# Side-chain replacements in a nanobody against a NUDIX domain-containing protein

The target was a NUDIX domain-containing protein from Actinomycetes.

Target sequence: MRWPVSVKGVLFDDVGEVLLGLNDRDEWELIGGRLEHGEQPEEALVREFREESGLDVVPSGLVTAYCFDPVPGRTVLIVAYRCLLIGGRLRGSDEHSNVRFHPLPLPSSLALPHGYRHAIELCS

Starting nanobody, numbered sequentially along the chain: QVQLQESGGGLVQAGGSLRLSCTTSGRTYNIVVYSWFRQAPGEEREFVGAILRSGNTAYYADSVKGRFTISRDNAKNTFYLQMNSLKTEDTAVYYCAAVVKVEGSPYAKTQYWGQGTQVTVSS

Folding the sequences together gives this model.
Amino acid sequence: MRWPVSVKGVLFDDVGEVLLGLNDRDEWELIGGRLEHGEQPEEALVREFREESGLDVVPSGLVTAYCFDPVPGRTVLIVAYRCLLIGGRLRGSDEHSNVRFHPLPLPSSLALPHGYRHAIELCS
Amino acid sequence: QVQLQESGGGLVQAGGSLRLSCTTSGRTYNIVVYSWFRQAPGEEREFVGAILRSGNTAYYADSVKGRFTISRDNAKNTFYLQMNSLKTEDTAVYYCAAVVKVEGSPYAKTQYWGQGTQVTVSS
């Protein structure tokens, strides 16, 4: 059994707000995506930030890794990195209807899976 | 404050090599990322590659991966872009950049840019 790997990044702006994207299930998530053949996790992160947000980032440290079922029975290994912004202009994508920075603390009512909340807390 | 100055640009034939240098000065202690960007006429500025101050690994755009290498010389406060197997599509003004921590904030960063150096790859 092989599980897909999804690489996610925690990116703060200059005032400490965190970048999240709203997915097609109306849940907020860290920007990132599936590791592809021949990629290192950090390469996937850089590529996914460009594709999904228009931003250029570099990974600045591994934060956490864990298994997660975004839908029941569909396990994914999440690998989360701390990121630094180095360029680009923020824009949405077809996969995310809304990509924006969110002030901390995040509301408890925000539809954001616990694992992503925990990754953000570890970076705070 | 950090100041950056590129050098080493010029004209080179396709398939050739060129090494760009970026000398940093000022409060270089606070630099956390060293990077290269480029801009062709009529286009937006494009990421080329970056390396963390603390890391041994550089990250590259797909278009240059395997051909370009970033390295650093801490004793000279200089970092480099080695460009091999150059293509006409690599013609651009190349900028070095540095991301610098703002003291007193865990989040705030400032990015400083060099003035740019022209690289022209002829066929």

All structures and outcomes were computed predictions rather than experimental measurements.

## 1. Position 106

The first mutant carried lysine in place of Pro106, a CDR3 residue with no consistent target contact. In the model, this appeared to leave the nanobody better at binding, and it became the baseline. Lys106 only grazed target Ser124, so relief of proline's backbone constraint may have mattered more than the contact.

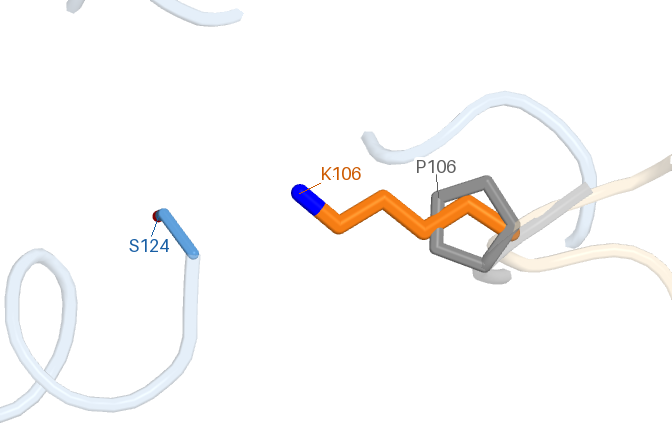
Lysine (orange) in place of Pro106 (gray), with target Ser124 (blue). Each close-up shows one of several predicted models, with close polar atoms joined by dashes; only those that persist from model to model count as bonds in the text.

## 2. Positions 108 and 109

CDR3 received glycine in place of Ala108 and tyrosine in place of Lys109. Ala108 had rested against target Asp14, to which Lys109 made a backbone hydrogen bond. For predicted binding, the pair was very harmful and was discarded. The nanobody adopted a different pose, with Tyr109 against target Leu55, Leu85 and Gly87, and its backbone hydrogen-bonded to that of Gly88. Neither replacement could be blamed individually.

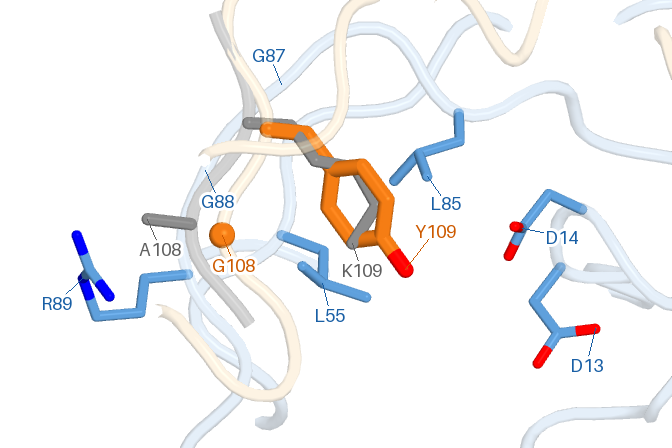
Gly108 and Tyr109 near target Asp14, Leu55 and Gly88, with the old binder superposed on the new pose.

## 3. Positions 58 and 108

Glycine in place of Ala108, beside target Asp14, was next paired with glycine in place of Ala58, a CDR2 residue without persistent contacts. Modelled target engagement improved, and both were carried forward. Gly108 merely brushed Asp14 and Gly58 remained without a partner, but binder Leu52 gained target Val58 and binder Tyr107 gained target Val15. Added flexibility in either loop may have let these neighbours settle.

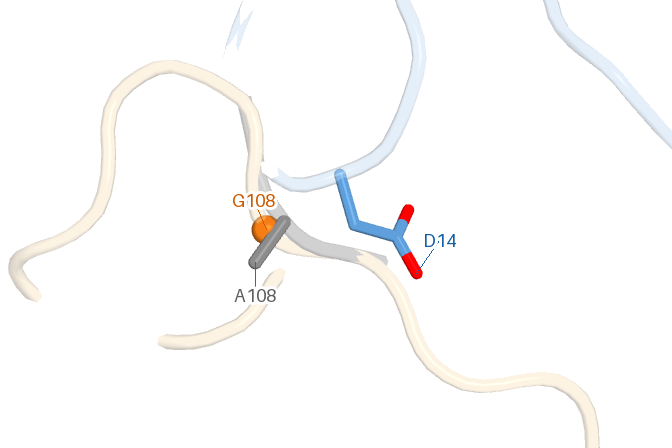
Glycine in place of Ala108, beside target Asp14.

## 4. Position 107

Arginine was introduced in place of Tyr107, whose ring lay against target Phe12, Asp14, Val15 and Gly16. The predicted outcome was a large loss of affinity, and the baseline stood. Arg107 kept only Phe12 of these and hydrogen-bonded to the backbone of target Cys123, while binder Glu44 gained a salt bridge with target Arg89. A flexible, charged chain probably covered this patch less well than a ring.

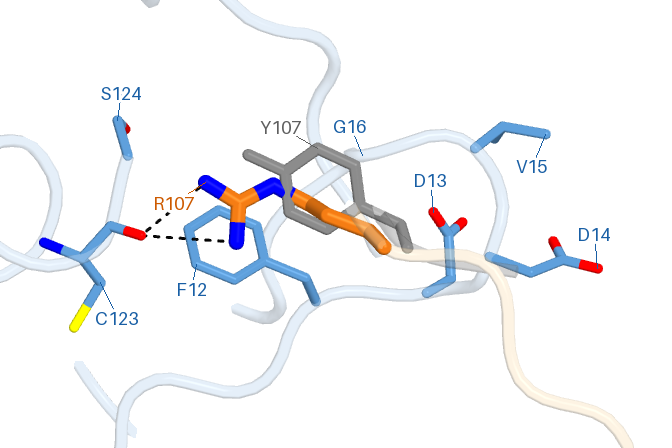
Arginine in place of Tyr107, with target Phe12 to Gly16 and Cys123.

## 5. Position 59

This mutant had threonine in place of Tyr59, which extended from CDR2 across target helix residues Glu42 and Val46 and strand residues Val58 and Pro59. With threonine introduced, predicted affinity fell, so tyrosine stayed. Only the Val46 contact survived, suggesting that threonine was too short to span helix and strand.

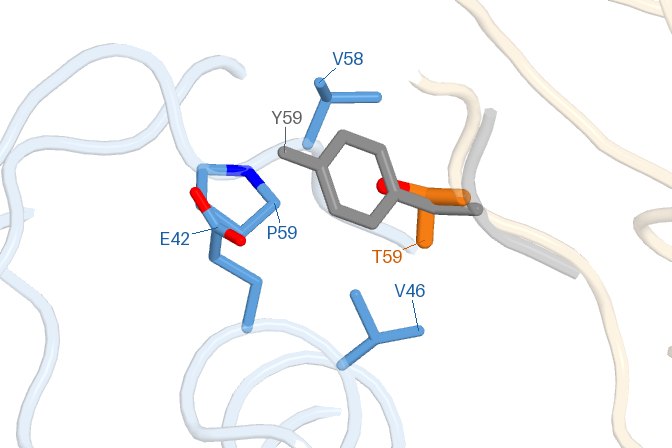
Threonine in place of Tyr59, with target Glu42, Val46, Val58 and Pro59.

## 6. Positions 59 and 109

Methionine in place of Tyr59, on that same patch, accompanied tyrosine in place of Lys109, which now leaned on target Leu84. Introduced into the baseline, they produced a large loss in computed binding and were dropped. Met59 lost only target Glu42, and Tyr109 still reached Leu84. However, binder Val33 parted from Leu84 and binder Tyr107 from target Val15, so the disturbance apparently spread beyond the replaced residues.

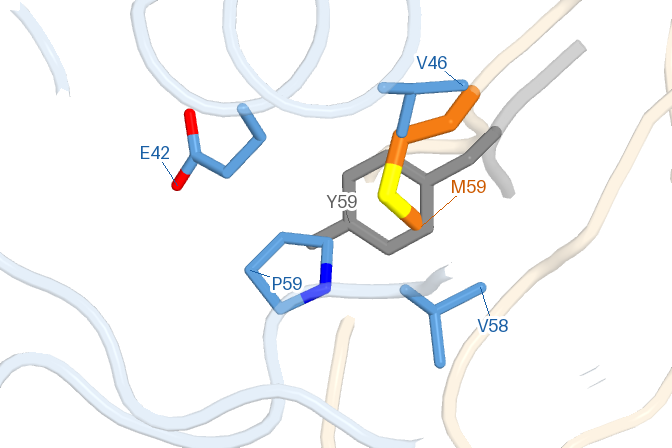
Methionine in place of Tyr59, with target Glu42, Val46, Val58 and Pro59.

## 7. Position 109

Tryptophan in place of Lys109, against target Leu84, was tested alone. In the model, it appeared to leave the nanobody much worse at binding, and lysine was retained. Trp109 lay on target Leu85 instead, binder Val33 lost Leu84, and binder Tyr107 lost target Asp14 and Val15. A bulky ring here probably displaced neighbouring contacts, an interpretation consistent with both Tyr109 mutants.

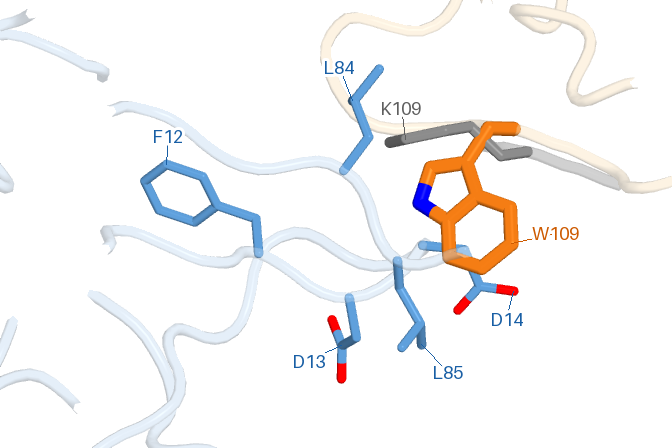
Tryptophan in place of Lys109, with target Asp14, Leu84 and Leu85.

## 8. Position 107

Phenylalanine in place of Tyr107 removed the hydroxyl from the ring covering target Phe12 and Asp14 to Gly16. For predicted binding, this was essentially inconsequential, and the baseline was unchanged. Phe107 lost Asp14 but held the other contacts, implying that the ring mattered more than its hydroxyl.

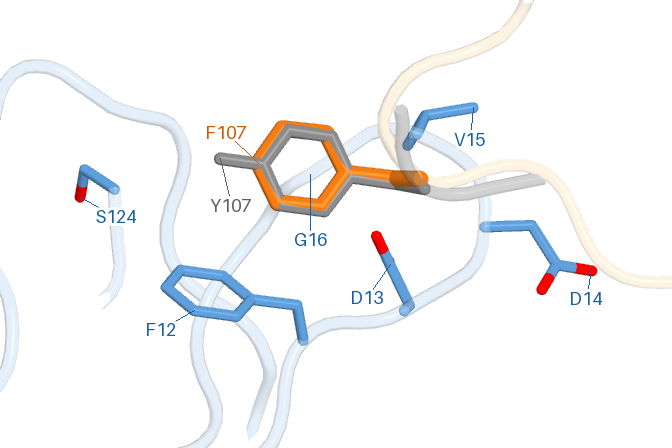
Phenylalanine in place of Tyr107, with target Phe12 to Gly16.

## 9. Positions 59 and 107

Arginine in place of Tyr59 and isoleucine in place of Tyr107 altered the side chains facing the target's Val58 and Phe12 patches, respectively. Modelled engagement was greatly reduced relative to the baseline, which was kept. The nanobody could not be placed reliably, leaving no contacts to explain the result.

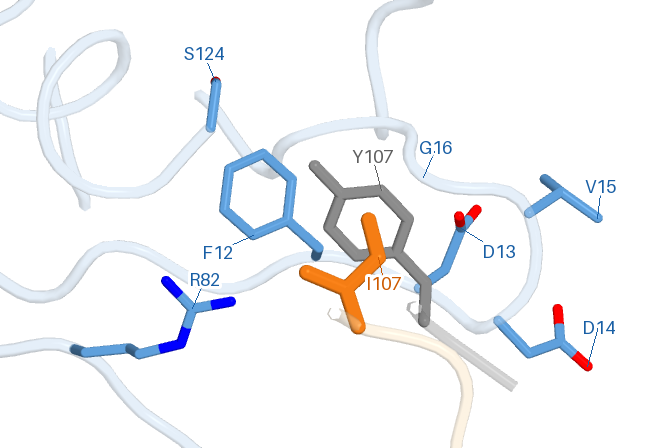
Isoleucine in place of Tyr107, with target Phe12 to Gly16 and Arg82.

## 10. Positions 59 and 107

The same two patches were offered asparagine in place of Tyr59 and aspartate in place of Tyr107. The prediction was a large loss of affinity, and neither was adopted. Again, no dependable pose emerged. Short polar groups would plausibly cover nonpolar surfaces poorly, although their separate effects were unresolved.

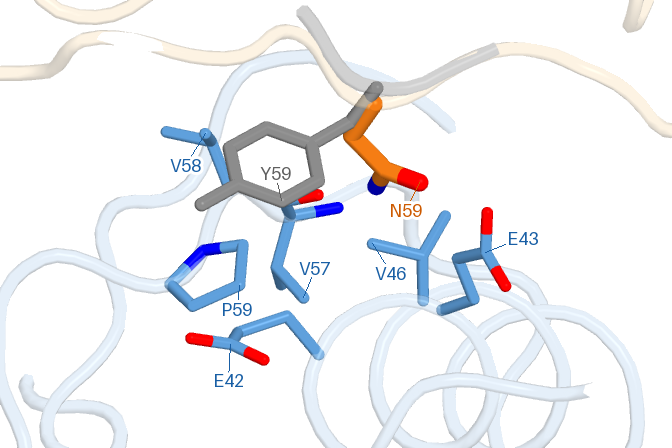
Asparagine in place of Tyr59, superposed on the earlier pose, with target Glu42, Val46, Val58 and Pro59.

## 11. Position 99

Leucine in place of Val99 lengthened a CDR3 side chain resting on target Ile86. With leucine introduced, predicted affinity rose, and this mutant became the baseline. Leu99 lightly touched target Leu84, Leu85 and Ile86, while binder framework residue Phe37 gained target Gly87. The benefit may have reflected a better overall fit along this strand, since leucine's own contacts were slight.

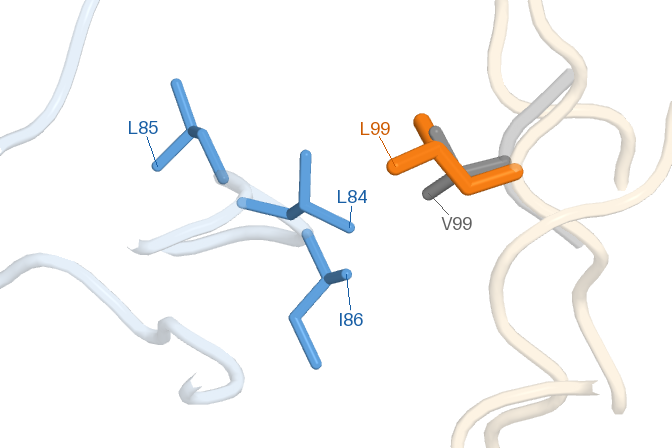
Leucine in place of Val99, with target Leu84, Leu85 and Ile86.

## 12. Position 108

Asparagine in place of Gly108 added a side chain where the binder had scarcely met target Asp14. Introduced into the baseline, it produced a loss in predicted binding and was rejected. Asn108 pressed against Asp14, but the backbone hydrogen bond from binder Lys109 to that residue disappeared. The added bulk probably hindered the loop's approach.

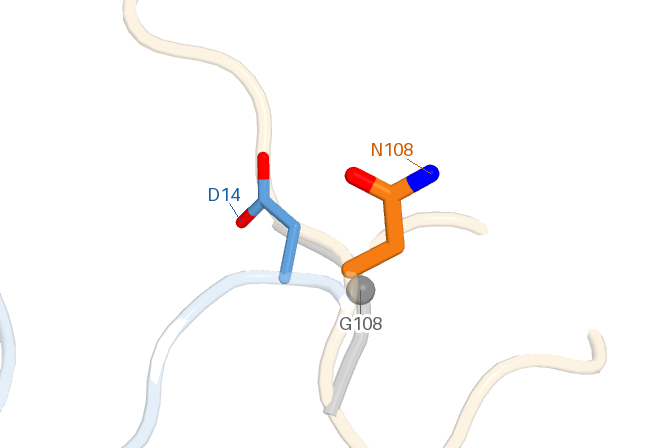
Asparagine in place of Gly108, beside target Asp14.

## 13. Position 107

Phenylalanine in place of Tyr107 recurred on the newer baseline, where tyrosine contacted target Phe12, Asp14 and Gly16. In the model, the nanobody appeared no better or worse at binding, and tyrosine remained. Phe107 preserved those contacts and added target Val15, again suggesting a dispensable hydroxyl.

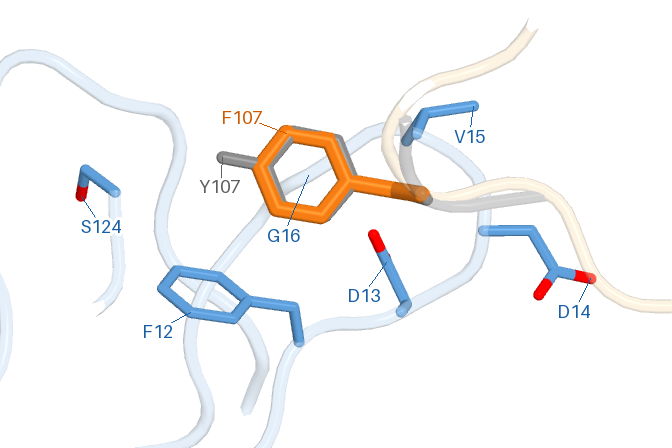
Phenylalanine in place of Tyr107, with target Phe12 to Gly16 and Ser124.

## 14. Positions 29 and 106

This mutant combined phenylalanine in place of Tyr29, a CDR1 residue lacking stable contacts, with arginine in place of Lys106, which grazed target Ser124. For computed binding, the pair made little difference and was not retained. Phe29 stayed unengaged, whereas Arg106 hydrogen-bonded to the backbone of target Cys123 and Ser124. Such bonds at a chain end may offer little advantage over bonds to water.

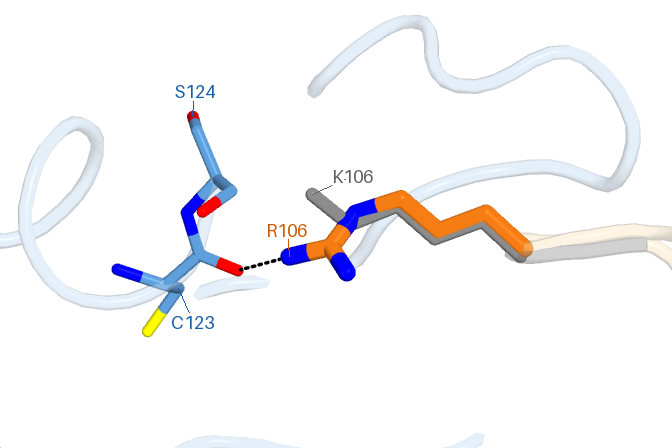
Arginine in place of Lys106, with target Cys123 and Ser124.

## 15. Positions 59 and 107

Arginine in place of Tyr59 and glutamine in place of Tyr107 removed the rings from the target's Val58 and Phe12 patches. Predicted engagement was sharply reduced, and the baseline stood. Arg59 formed a salt bridge with target Glu42 and touched Leu84, Gln107 moved to target Leu90, and binder Lys109 lost its hydrogen bond to target Asp14. The new charge pair apparently could not offset the lost packing.

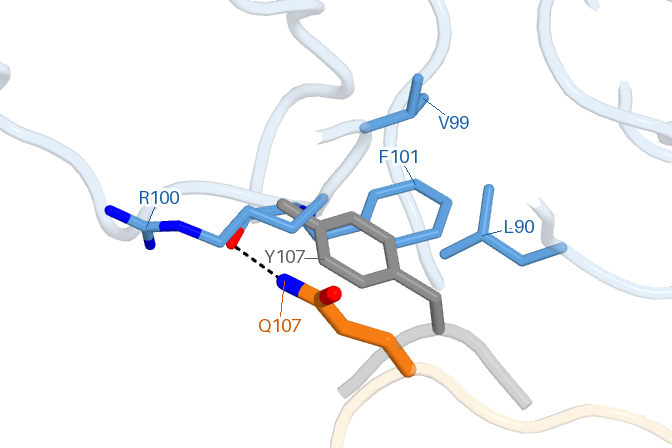
Glutamine in place of Tyr107 near target Leu90 and Phe101, with the old binder superposed on the new pose.

## 16. Position 59

Leucine was tested in place of Tyr59, which still spanned target Glu42, Val46, Val58 and Pro59. The predicted outcome was no appreciable change in affinity, so tyrosine was kept. Leu59 retained Glu42 and Pro59. In the binder framework, Phe47 picked up target Val46, Phe37 reached target Asp56, and Lys65 formed a salt bridge with target Glu43. A sizeable nonpolar side chain thus seemed sufficient, perhaps aided by these adjustments.

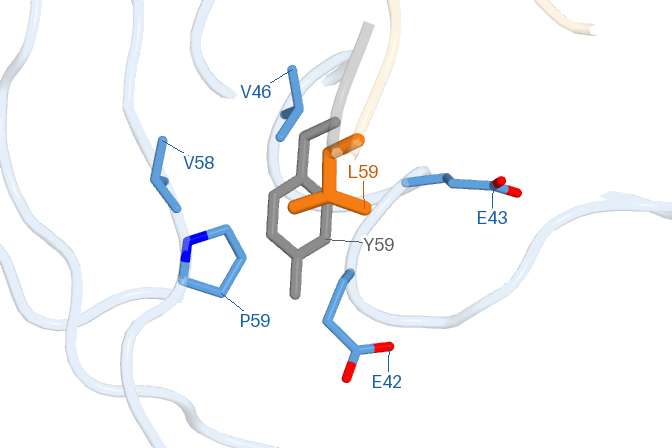
Leucine in place of Tyr59, with target Glu42, Glu43, Val46, Val58 and Pro59.

## 17. Position 102

Leucine in place of Val102 enlarged a CDR3 residue with no lasting target contact. With it introduced, predicted affinity held steady, and the baseline was retained. Leu102 likewise found no partner. Binder Lys109 lost its backbone hydrogen bond to target Asp14, suggesting that this bond alone was not decisive.

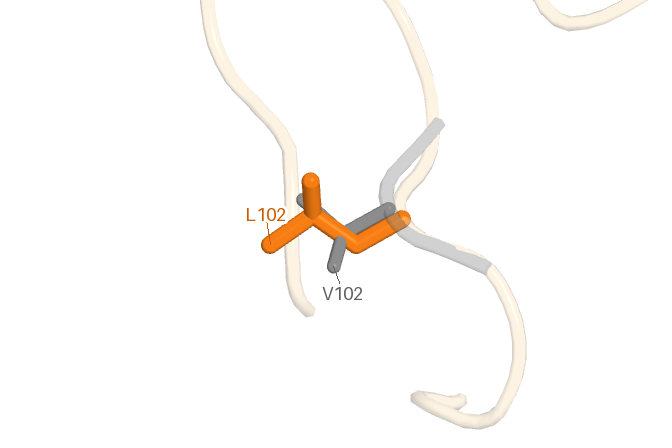
Leucine in place of Val102, with no target residue near enough to draw.

## The resulting design and the target's preferences

The best design was mutant 11, predicted to bind far better than the start through a confidently modelled interface. It carried glycine in place of Ala58 and Ala108, leucine in place of Val99, and lysine in place of Pro106.

Final sequence: QVQLQESGGGLVQAGGSLRLSCTTSGRTYNIVVYSWFRQAPGEEREFVGAILRSGNTGYYADSVKGRFTISRDNAKNTFYLQMNSLKTEDTAVYYCAALVKVEGSKYGKTQYWGQGTQVTVSS

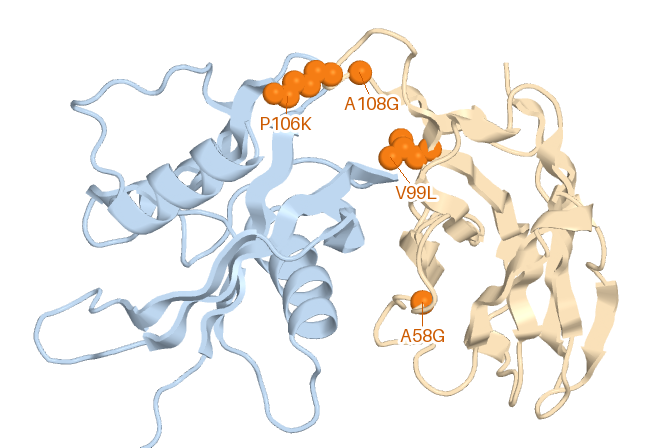
The final complex, with the target pale blue, the binder pale orange and side chains differing from the start as orange spheres.

The predictions favored nonpolar coverage of three target regions. Target Ile86 was met by binder Val33, Phe37 and Phe47, with Gln111 hydrogen-bonded to its backbone; these were never varied, but leucine outperformed valine at nearby binder position 99. The target patch from Phe12 to Gly16 suited an aromatic ring at binder position 107, either tyrosine or phenylalanine. Target Glu42, Val46, Val58 and Pro59 suited tyrosine or leucine at binder position 59, with binder Leu52 alongside.

Within CDR3, the models preferred lysine to proline at 106, glycine to asparagine at 108, and a slender lysine at 109. They disfavored bulky rings at 109, arginine at 107, threonine at 59, and every tested exchange of both interface tyrosines together. New salt bridges and hydrogen bonds did not restore predicted affinity in mutants that had lost the ring at 107.